# Substitutions in a minibinder against a Virgibacillus YwqH-like protein

The starting design is a three-helix minibinder of 84 residues that rests its second and third helices against a YwqH-like family protein from Virgibacillus.

Target sequence, possibly a single domain: MSADLYSINSELMEVQRLIGAQSLSLAGQREKLSRLEKALRDLHNSKSDFYETEEICSKPGFAAKTFHGNHARDLTELKEGDLRKSFAYIPDHQIAAVEDKIQEKIRMIEGEMRSLKSSISSLESRRSTLQVRKQEVQSQT

Starting design: MERYEKLFKKYVKELEKLLKKSDNKKEKKIILNMIKLLKRFYSLLIEVERIEGTDDYDDVEKSIKKLFENFLNKLAKPKSKSKK

Predicted complex (target, then binder):
């Protein structure tokens, strides 16, 4: 095997290995992105449910009529005071902060995916060039 | 994550008991919304943990765990101002 053909085949092997490795990394990033996008939608829907419940609890006279004192057990204590307090104390900014962190992670993943796609495209172009050079070298002998 | 699954199942069960005992339509709606919220928060935790398949390495999972714990603590006990 000529020194030129040996060098071409060595680079083809390395390029193919890099394409495979980066394609696996890209698939992993796609899965992470899909899960984060679902989490963001679920969190947004939870926020809507929170607002609906908070509105019901904030109406005048609602608490006095809706939650009655009854059984003197741990369950009863959870039922009346703590249910109302739970919805009154979930602040919008805690949910928004989680949304912002999810969005920040999404932007980072999208940036990495763009980088991987660009690198894979460049590697595929180099592979095509090397395949043409290999055929030219082989036909000169 | 088995700890959060046990807490989730415990509080869903307690809220379902309250729902059965309720005789007020508006109270039932509030309890149903709380169950729905609890299920969504737990679903969020599961989705984020599965992203890595490993332990907690970033702020997102920690923030969702904190949100879930804050919700559970308000259901179980009034928060004492002397705690922190």
């Amino acid at each position: 095997m000529s020194a030129d053909l040996y060098s071409i085949n060595s680079e083809l092997m390395e390029v193919q290995r890099l394409i495979g490795a980066q394609s696996l990394s890209l698939a992993g990033q796609r899965e992470k992105l899909s899960r984060l996008e679902k989490a963001l939608r679920d969190l947004h829907n939870s926020k809507s449910d929170f607002y609906e419940t908070e509105e019901i609890c904030s109406k005048p006279g609602f608490a006095a009529k809706t939650f009655h004192g009854n059984h003197a057990r741990d369950l009863t204590e959870l039922k009346e005071g703590d249910l109302r307090k739970s919805f009154a104390y979930i602040p919008d900014h805690q949910i928004a902060a989680v949304e912002d962190k999810i969005q920040e992670k999404i932007r980072m993943i999208e940036g990495e995916m763009r980088s991987l796609k660009s690198s894979i495209s460049s590697l595929e172009s180099r592979r095509s060039t090397l395949q043409v050079r290999k055929q030219e070298v082989q036909s000169q002998t | 994550m088995e700890r959060y699954e046990k807490l989730f199942k415990k509080y869903v069960k307690e809220l379902e008991k309250l729902l059965k005992k309720s005789d007020n339509k508006k109270e039932k709606k509030i309890i149903l919304n709380m169950i729905k919220l609890l299920k969504r928060f737990y679903s969020l935790l599961i989705e984020v943990e599965r992203i890595e398949g490993t332990d907690d390495y970033d702020d997102v999972e920690k923030s969702i765990k904190k949100l879930f714990e804050n919700f559970l603590n308000k259901l179980a006990k009034p928060k004492s101002k002397s705690k922190k």

The binder's helix 2 runs along the target from the Phe62–Phe67 loop to Arg35, laying Ile30, Met34, Leu37 and Leu44 on largely nonpolar surface while its charged residues pair with the target's Glu52, Asp49 and Arg35. Helix 3 follows the target from Lys105 to Leu78.

All structures are computed, and the effect of each change is inferred from the modelled interface rather than measured. Each design is compared with the parent sequence, the best found up to that point. Substituted residues always belong to the binder, and their contact partners to the target.

## Design 1

Helix 2 receives asparagine in place of Arg40 and lysine in place of Leu44. Arg40 forms a salt bridge with the target's Asp49 and touches Asn45 and Ser46, while Leu44 lies against Ala39, Asp42 and Leu43.

The predicted effect is negative, and the parent sequence stays. No reliable binding pose emerges. A charge on the Ala39–Leu43 patch may be costly, though the two substitutions cannot be separated.

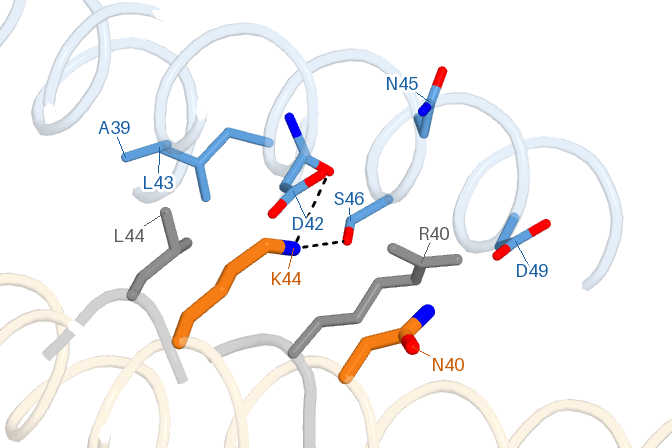
Lysine in place of Leu44 and asparagine in place of Arg40 near the target's Ala39, Leu43 and Asp49, with old side chains gray, new ones orange and target residues blue. In every panel, a dashed line is a polar contact in that particular model; a bond that most other predictions lack is treated as absent in the text.

## Design 2

This design has valine in place of Ile51 and asparagine in place of Asp59. Ile51, in a loop, contacts the target's Lys32, Arg35 and Leu36; Asp59, in helix 3, only grazes Lys101.

The predicted effect is neutral, so neither is kept. Both new residues retain the old contacts, suggesting that a smaller branched side chain suffices at position 51.

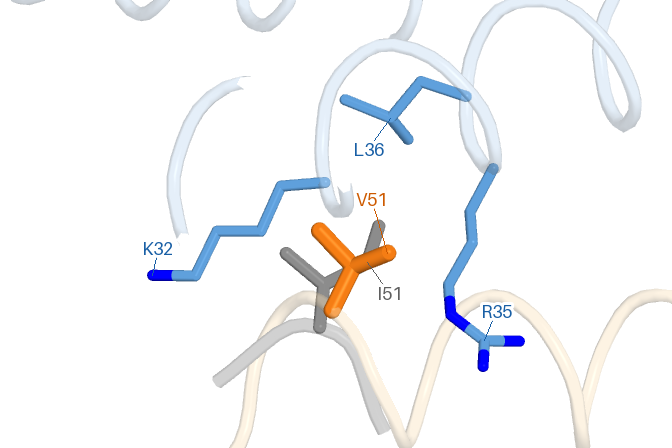
Valine in place of Ile51, with the target's Lys32, Arg35 and Leu36.

## Design 3

Helix 3 takes glutamate in place of both Lys66 and Asn70. Lys66 has no consistent partner, and Asn70 just reaches the target's Gln94.

The pair has a positive predicted effect and enters the parent sequence. Glu70 lies against Ile90 and Gln94, while Glu66 remains free. The pose shifts, bringing the binder's Leu18, Phe41 and Tyr57 onto the target's Phe67, Ile95 and Leu36, respectively. The gain may owe as much to this reseating as to the longer side chain at 70.

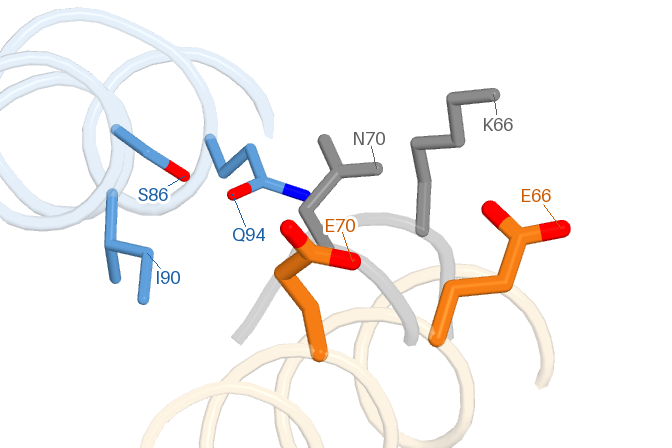
Glutamate in place of Asn70 and Lys66, with the target's Ser86, Ile90 and Gln94.

## Design 4

The substitutions are arginine in place of Lys36, isoleucine in place of Val60, and phenylalanine in place of both Tyr57 and Lys74. Lys36 touches the target's Asp49, Tyr57 touches Leu36 and Lys105, and Val60 touches Lys101 and Lys105. Lys74 hydrogen-bonds to Ser86 and lies along Phe87 and Ile90.

Together they have a positive predicted effect, and all are carried forward. Arg36 forms salt bridges with Asp49 and Glu52, Phe57 adds Lys32, and Ile60 adds Ile102. Phe74 gives up the Ser86 bond and settles among Leu78, Phe87 and Ile90. That nonpolar cluster plausibly suits a ring better than a charged chain, although no single substitution can be credited.

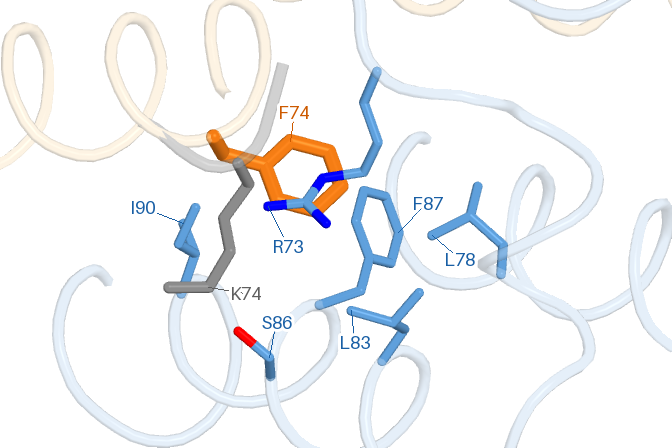
Phenylalanine in place of Lys74, with the target's Leu78, Leu83, Phe87 and Ile90.

## Design 5

Helix 3 carries glycine in place of Leu67 and methionine in place of Phe74. Leu67 rests on the target's Ile95, and Phe74 on Leu78, Phe87 and Ile90.

The predicted effect is strongly negative, and both are discarded. The binder no longer adopts a well-defined pose. Glycine removes a nonpolar side chain and tends to destabilize helices, while methionine replaces a rigid ring with a flexible chain; either could contribute.

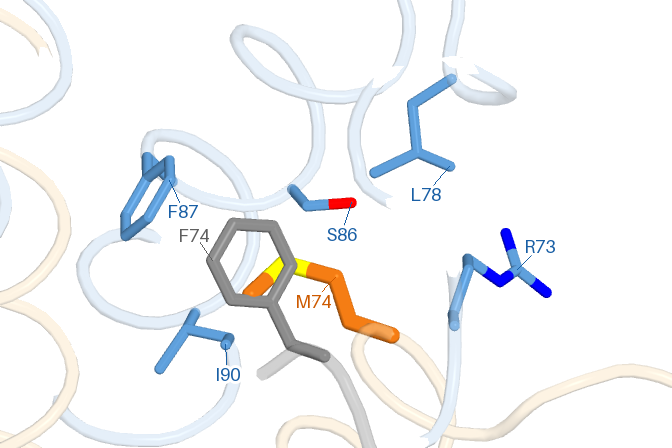
Methionine in place of Phe74, with the target's Leu78, Phe87 and Ile90.

## Design 6

Helix 2 gets isoleucine in place of Asn33 and threonine in place of Arg40. Asn33 hydrogen-bonds to the target's Glu52 and Thr53, and Arg40 pairs with Asp49.

Here the predicted effect is positive, and the design becomes the parent sequence. Ile33 lies against Asp49 and Glu52, and Thr40 against Asp42. The old polar bonds disappear, as does the bridge from the binder's Arg36 to Glu52, so the contacts do not readily explain the gain. The dispensability of Arg40 does point toward Lys44 as the likelier problem in design 1.

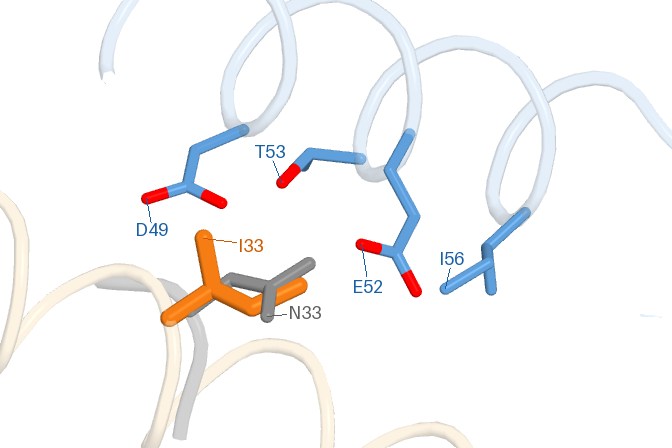
Isoleucine in place of Asn33, with the target's Asp49, Glu52 and Thr53.

## Design 7

This design places glutamine in place of Glu70 and tryptophan in place of Lys77. Glu70 contacts the target's Ile90 and Gln94; Lys77, in a loop, touches His68 and makes a backbone hydrogen bond to it.

Little changes in the prediction, and the parent sequence stands. Gln70 keeps both contacts and adds a hydrogen bond to Ser86, while Trp77 leaves His68 and only brushes Asp74. A negative charge at 70 appears unnecessary.

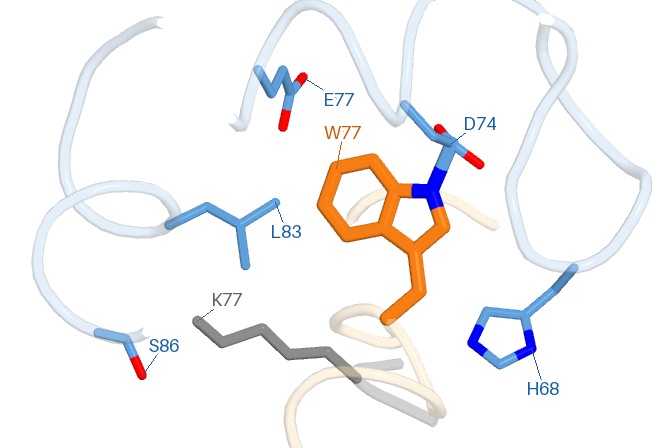
Tryptophan in place of Lys77, with the target's His68 and Asp74.

## Design 8

Helix 3 receives phenylalanine in place of Ile60 and lysine in place of Glu70. Ile60 sits against the target's Lys101, Ile102 and Lys105, and Glu70 against Ile90 and Gln94.

A strongly negative predicted effect leaves the parent sequence unchanged. Phe60 trades Lys105 for Val98, and Lys70 makes only glancing contact with Tyr89 and Gln94. The pose shifts, separating the binder's Phe57 from Leu36 and its Ser63 from Lys101. The ring may be too bulky for this site, though the lysine may share responsibility.

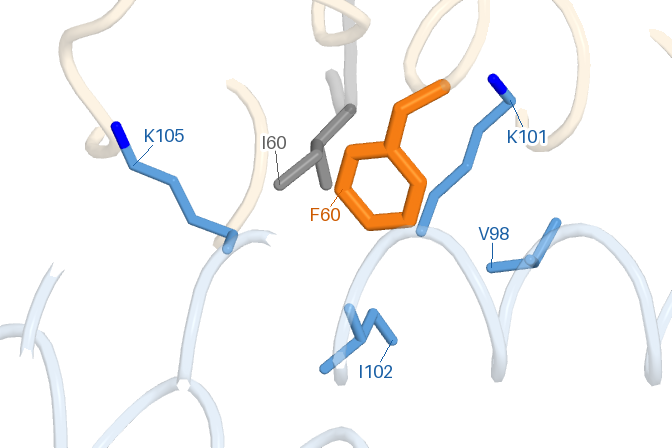
Phenylalanine in place of Ile60, with the target's Val98, Lys101, Ile102 and Lys105.

## Design 9

The design has aspartate in place of Lys26, isoleucine in place of Leu37 and methionine in place of Lys81. In helix 2, Lys26 touches the target's Ile56 and Phe62, and Leu37 touches Ser46, Asp49 and Phe50. Lys81, in the tail, has no regular partner.

The combination is positive in its predicted effect and is adopted. Asp26 keeps both contacts and adds a salt bridge with Lys59, Ile37 retains Asp49 and Phe50, and Met81 stays free. The binder's Arg36 also regains Glu52. Presenting an opposite charge to Lys59 is a plausible, though not isolated, source of the gain.

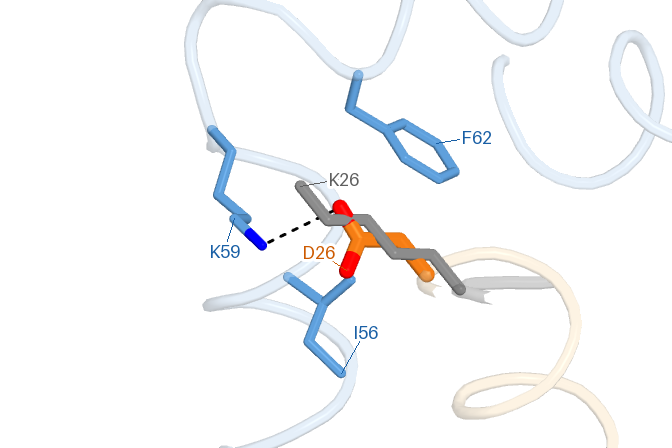
Aspartate in place of Lys26, with the target's Ile56, Lys59 and Phe62.

## Design 10

The substitutions are lysine in place of Leu18 and asparagine in place of Arg36. Leu18, in helix 1, touches the target's His71, and Arg36 bridges Asp49 and Glu52.

The predicted effect is negligible, and neither is retained. Lys18 still reaches His71, while Asn36 hydrogen-bonds to Asp49. The double salt bridge therefore seems replaceable, perhaps because exposed ion pairs compete with water.

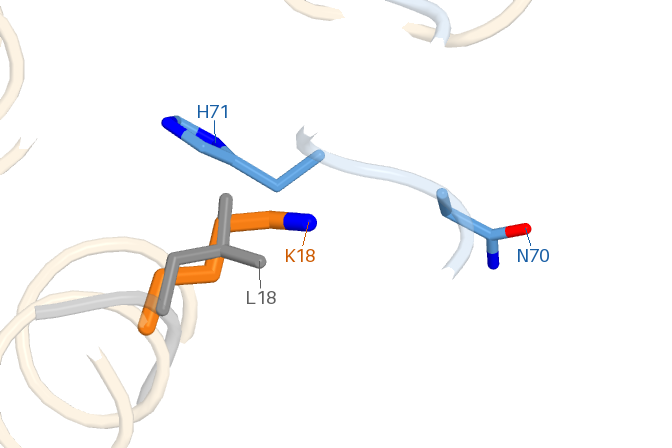
Lysine in place of Leu18, with the target's Asn70 and His71.

## Design 11

Helix 3 takes valine in place of Ile60 and methionine in place of Glu66. Ile60 contacts the target's Lys101, Ile102 and Lys105, whereas Glu66 scarcely reaches Gln94.

With a neutral predicted effect, the parent sequence remains. Val60 loses Ile102, Met66 finds no partner, and nearby salt bridges rearrange. Either branched residue appears adequate at 60, suggesting that isoleucine was not the main contributor in design 4.

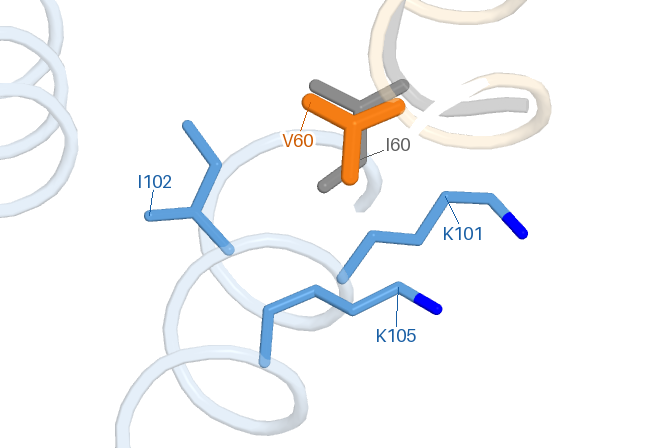
Valine in place of Ile60, with the target's Lys101, Ile102 and Lys105.

## Design 12

Helix 2 carries lysine in place of Arg36, methionine in place of Ile37 and isoleucine in place of Leu44. Arg36 pairs with the target's Asp49 and Glu52, Ile37 touches Asp49 and Phe50, and Leu44 covers Ala39, Asp42 and Leu43.

The predicted effect of the set is negative, and it is dropped. Each position loses a partner: Glu52 at 36, Asp49 at 37 and Ala39 at 44. Since design 10 tolerates losing Glu52, poorer fit at 37 or 44 is the likelier cause.

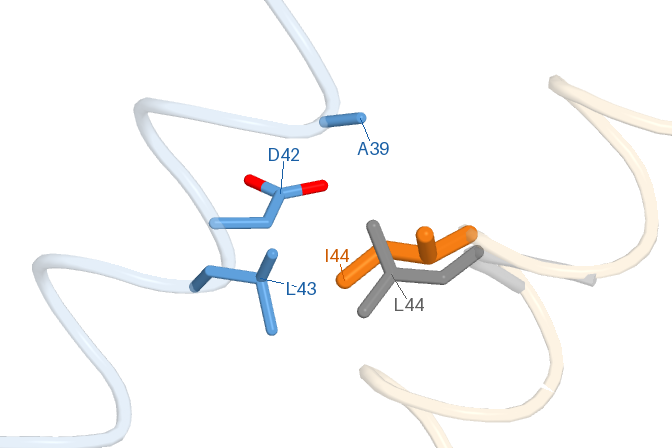
Isoleucine in place of Leu44, with the target's Ala39, Asp42 and Leu43.

## Design 13

This design has tyrosine in place of Glu27, lysine in place of Ile37, tryptophan in place of Ser43 and methionine in place of Glu70. Glu27 touches the target's Ala72, Ile37 touches Asp49 and Phe50, Ser43 grazes Lys38, and Glu70 lies on Ile90 and Gln94.

The predicted effect is strongly negative, so none is kept. No dependable pose is found. Burying a charge against Phe50 is a reasonable suspect, but the two new rings and the methionine cannot be excluded.

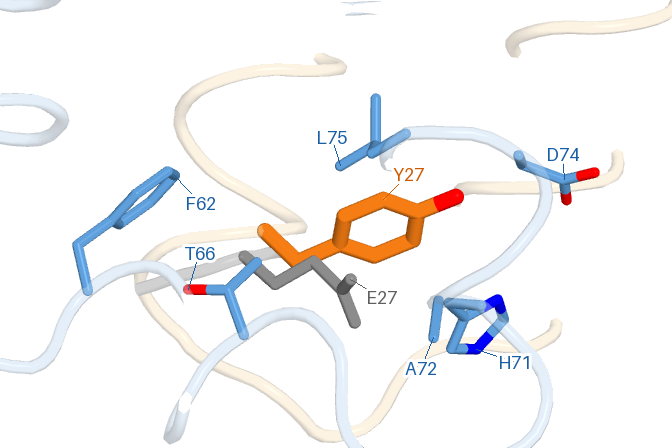
Tyrosine in place of Glu27, with the target's Phe62, Thr66 and Ala72.

## Design 14

The design introduces alanine in place of Ile33 and serine in place of Glu70. Ile33 contacts the target's Asp49 and Glu52, and Glu70 contacts Ile90 and Gln94.

The predicted effect is essentially nil, and the parent sequence is unchanged. Ala33 keeps only Asp49, while Ser70 touches Ile90 and hydrogen-bonds to Gln94. Neither position seems to require a large side chain.

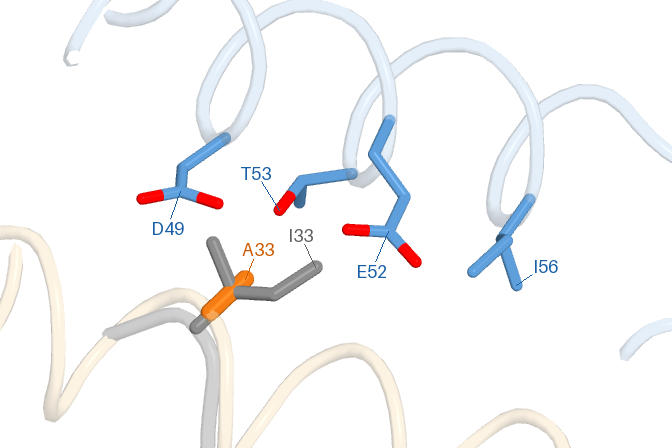
Alanine in place of Ile33, with the target's Asp49, Glu52 and Thr53.

## Design 15

The substitutions are valine in place of Leu44 and glutamate in place of Asp59. Leu44 lies on the target's Ala39, Asp42 and Leu43, and Asp59 forms a salt bridge with Lys101.

The predicted effect is positive, and both join the parent sequence. Val44 keeps only the nonpolar partners Ala39 and Leu43, and Glu59 hardly reaches Lys101. In helix 1, the binder's Glu14 gains His68, and its Leu18 gains Phe67 and His68. The smaller valine may let the binder seat better, or glutamate may stabilize helix 3; the contacts do not settle this.

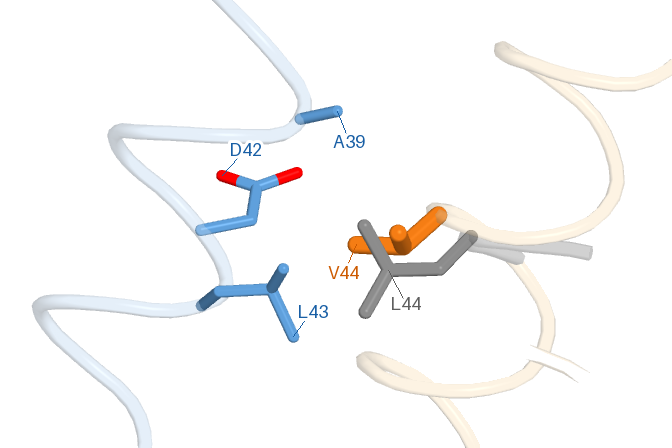
Valine in place of Leu44, with the target's Ala39, Asp42 and Leu43.

## Design 16

This design has glutamate in place of Leu18, aspartate in place of Glu47, isoleucine in place of Ala76 and arginine in place of Pro78. Leu18 rests on the target's Phe67 and His68, and Glu47 pairs with Arg35 and touches Lys38. Ala76 and Pro78 skim the loop around the target's His71.

Overall the predicted effect is neutral, and none is adopted. Asp47 bridges Arg35 and Lys38 but approaches the like charge of Asp42. Arg78 reaches His68, Leu83 and the backbone of Phe67, while Glu18 and Ile76 have no lasting contacts. The gains and losses may cancel.

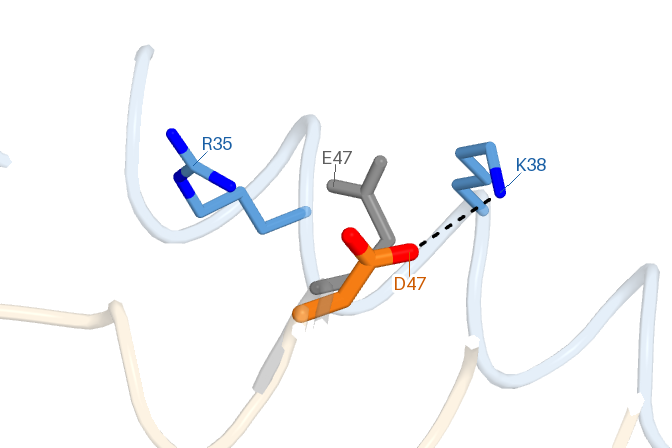
Aspartate in place of Glu47, with the target's Arg35 and Lys38.

## What the predictions favor

Design 15 is the best overall, accumulating the substitutions of designs 3, 4, 6, 9 and 15. Its interface is modelled with confidence and is predicted to be far better than that of the starting design.

Final sequence: MERYEKLFKKYVKELEKLLKKSDNKDEKKIILIMIRILKTFYSVLIEVERIEGTDDFDEIEKSIKELFEEFLNFLAKPKSMSKK

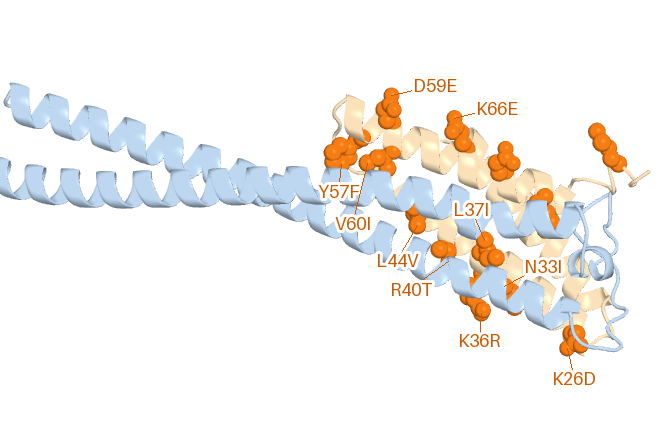
The whole final complex, with the target pale blue, the binder pale orange and side chains that differ from the start as orange spheres.

The predictions favor a nonpolar core shared between two binder helices. On helix 2, Ile30, Met34, Ile37, Phe41 and Val44 cover the target from Phe62 and Phe67 through Phe50 to Leu43 and Ala39. On helix 3, Phe57 meets Leu36, isoleucine or valine at 60 sits by Lys101 and Lys105, Leu67 meets Ile95, Phe71 meets Phe50, and Phe74 lies among Phe67, Leu78, Leu83 and Phe87.

Around this core, the favored design pairs the binder's Asp26, Glu47 and Asp56 with the target's Lys59, Arg35 and Lys105, and its Lys29 and Arg36 with the acidic patch at Glu52 and Asp49. Binder positions 18, 33 and 66 appear permissive, position 36 accepts asparagine, position 40 accepts threonine, and position 70 accepts glutamate, glutamine or serine.

Because substitutions were tested in groups, the cautions are inferences. The predictions chiefly disfavor lysine at 37 or 44, a bulky ring at 60, and loss of the leucine at 67 or the ring at 74. Methionine at 37, isoleucine at 44, and lysine or methionine at 70 also occur only in designs with negative predicted effects.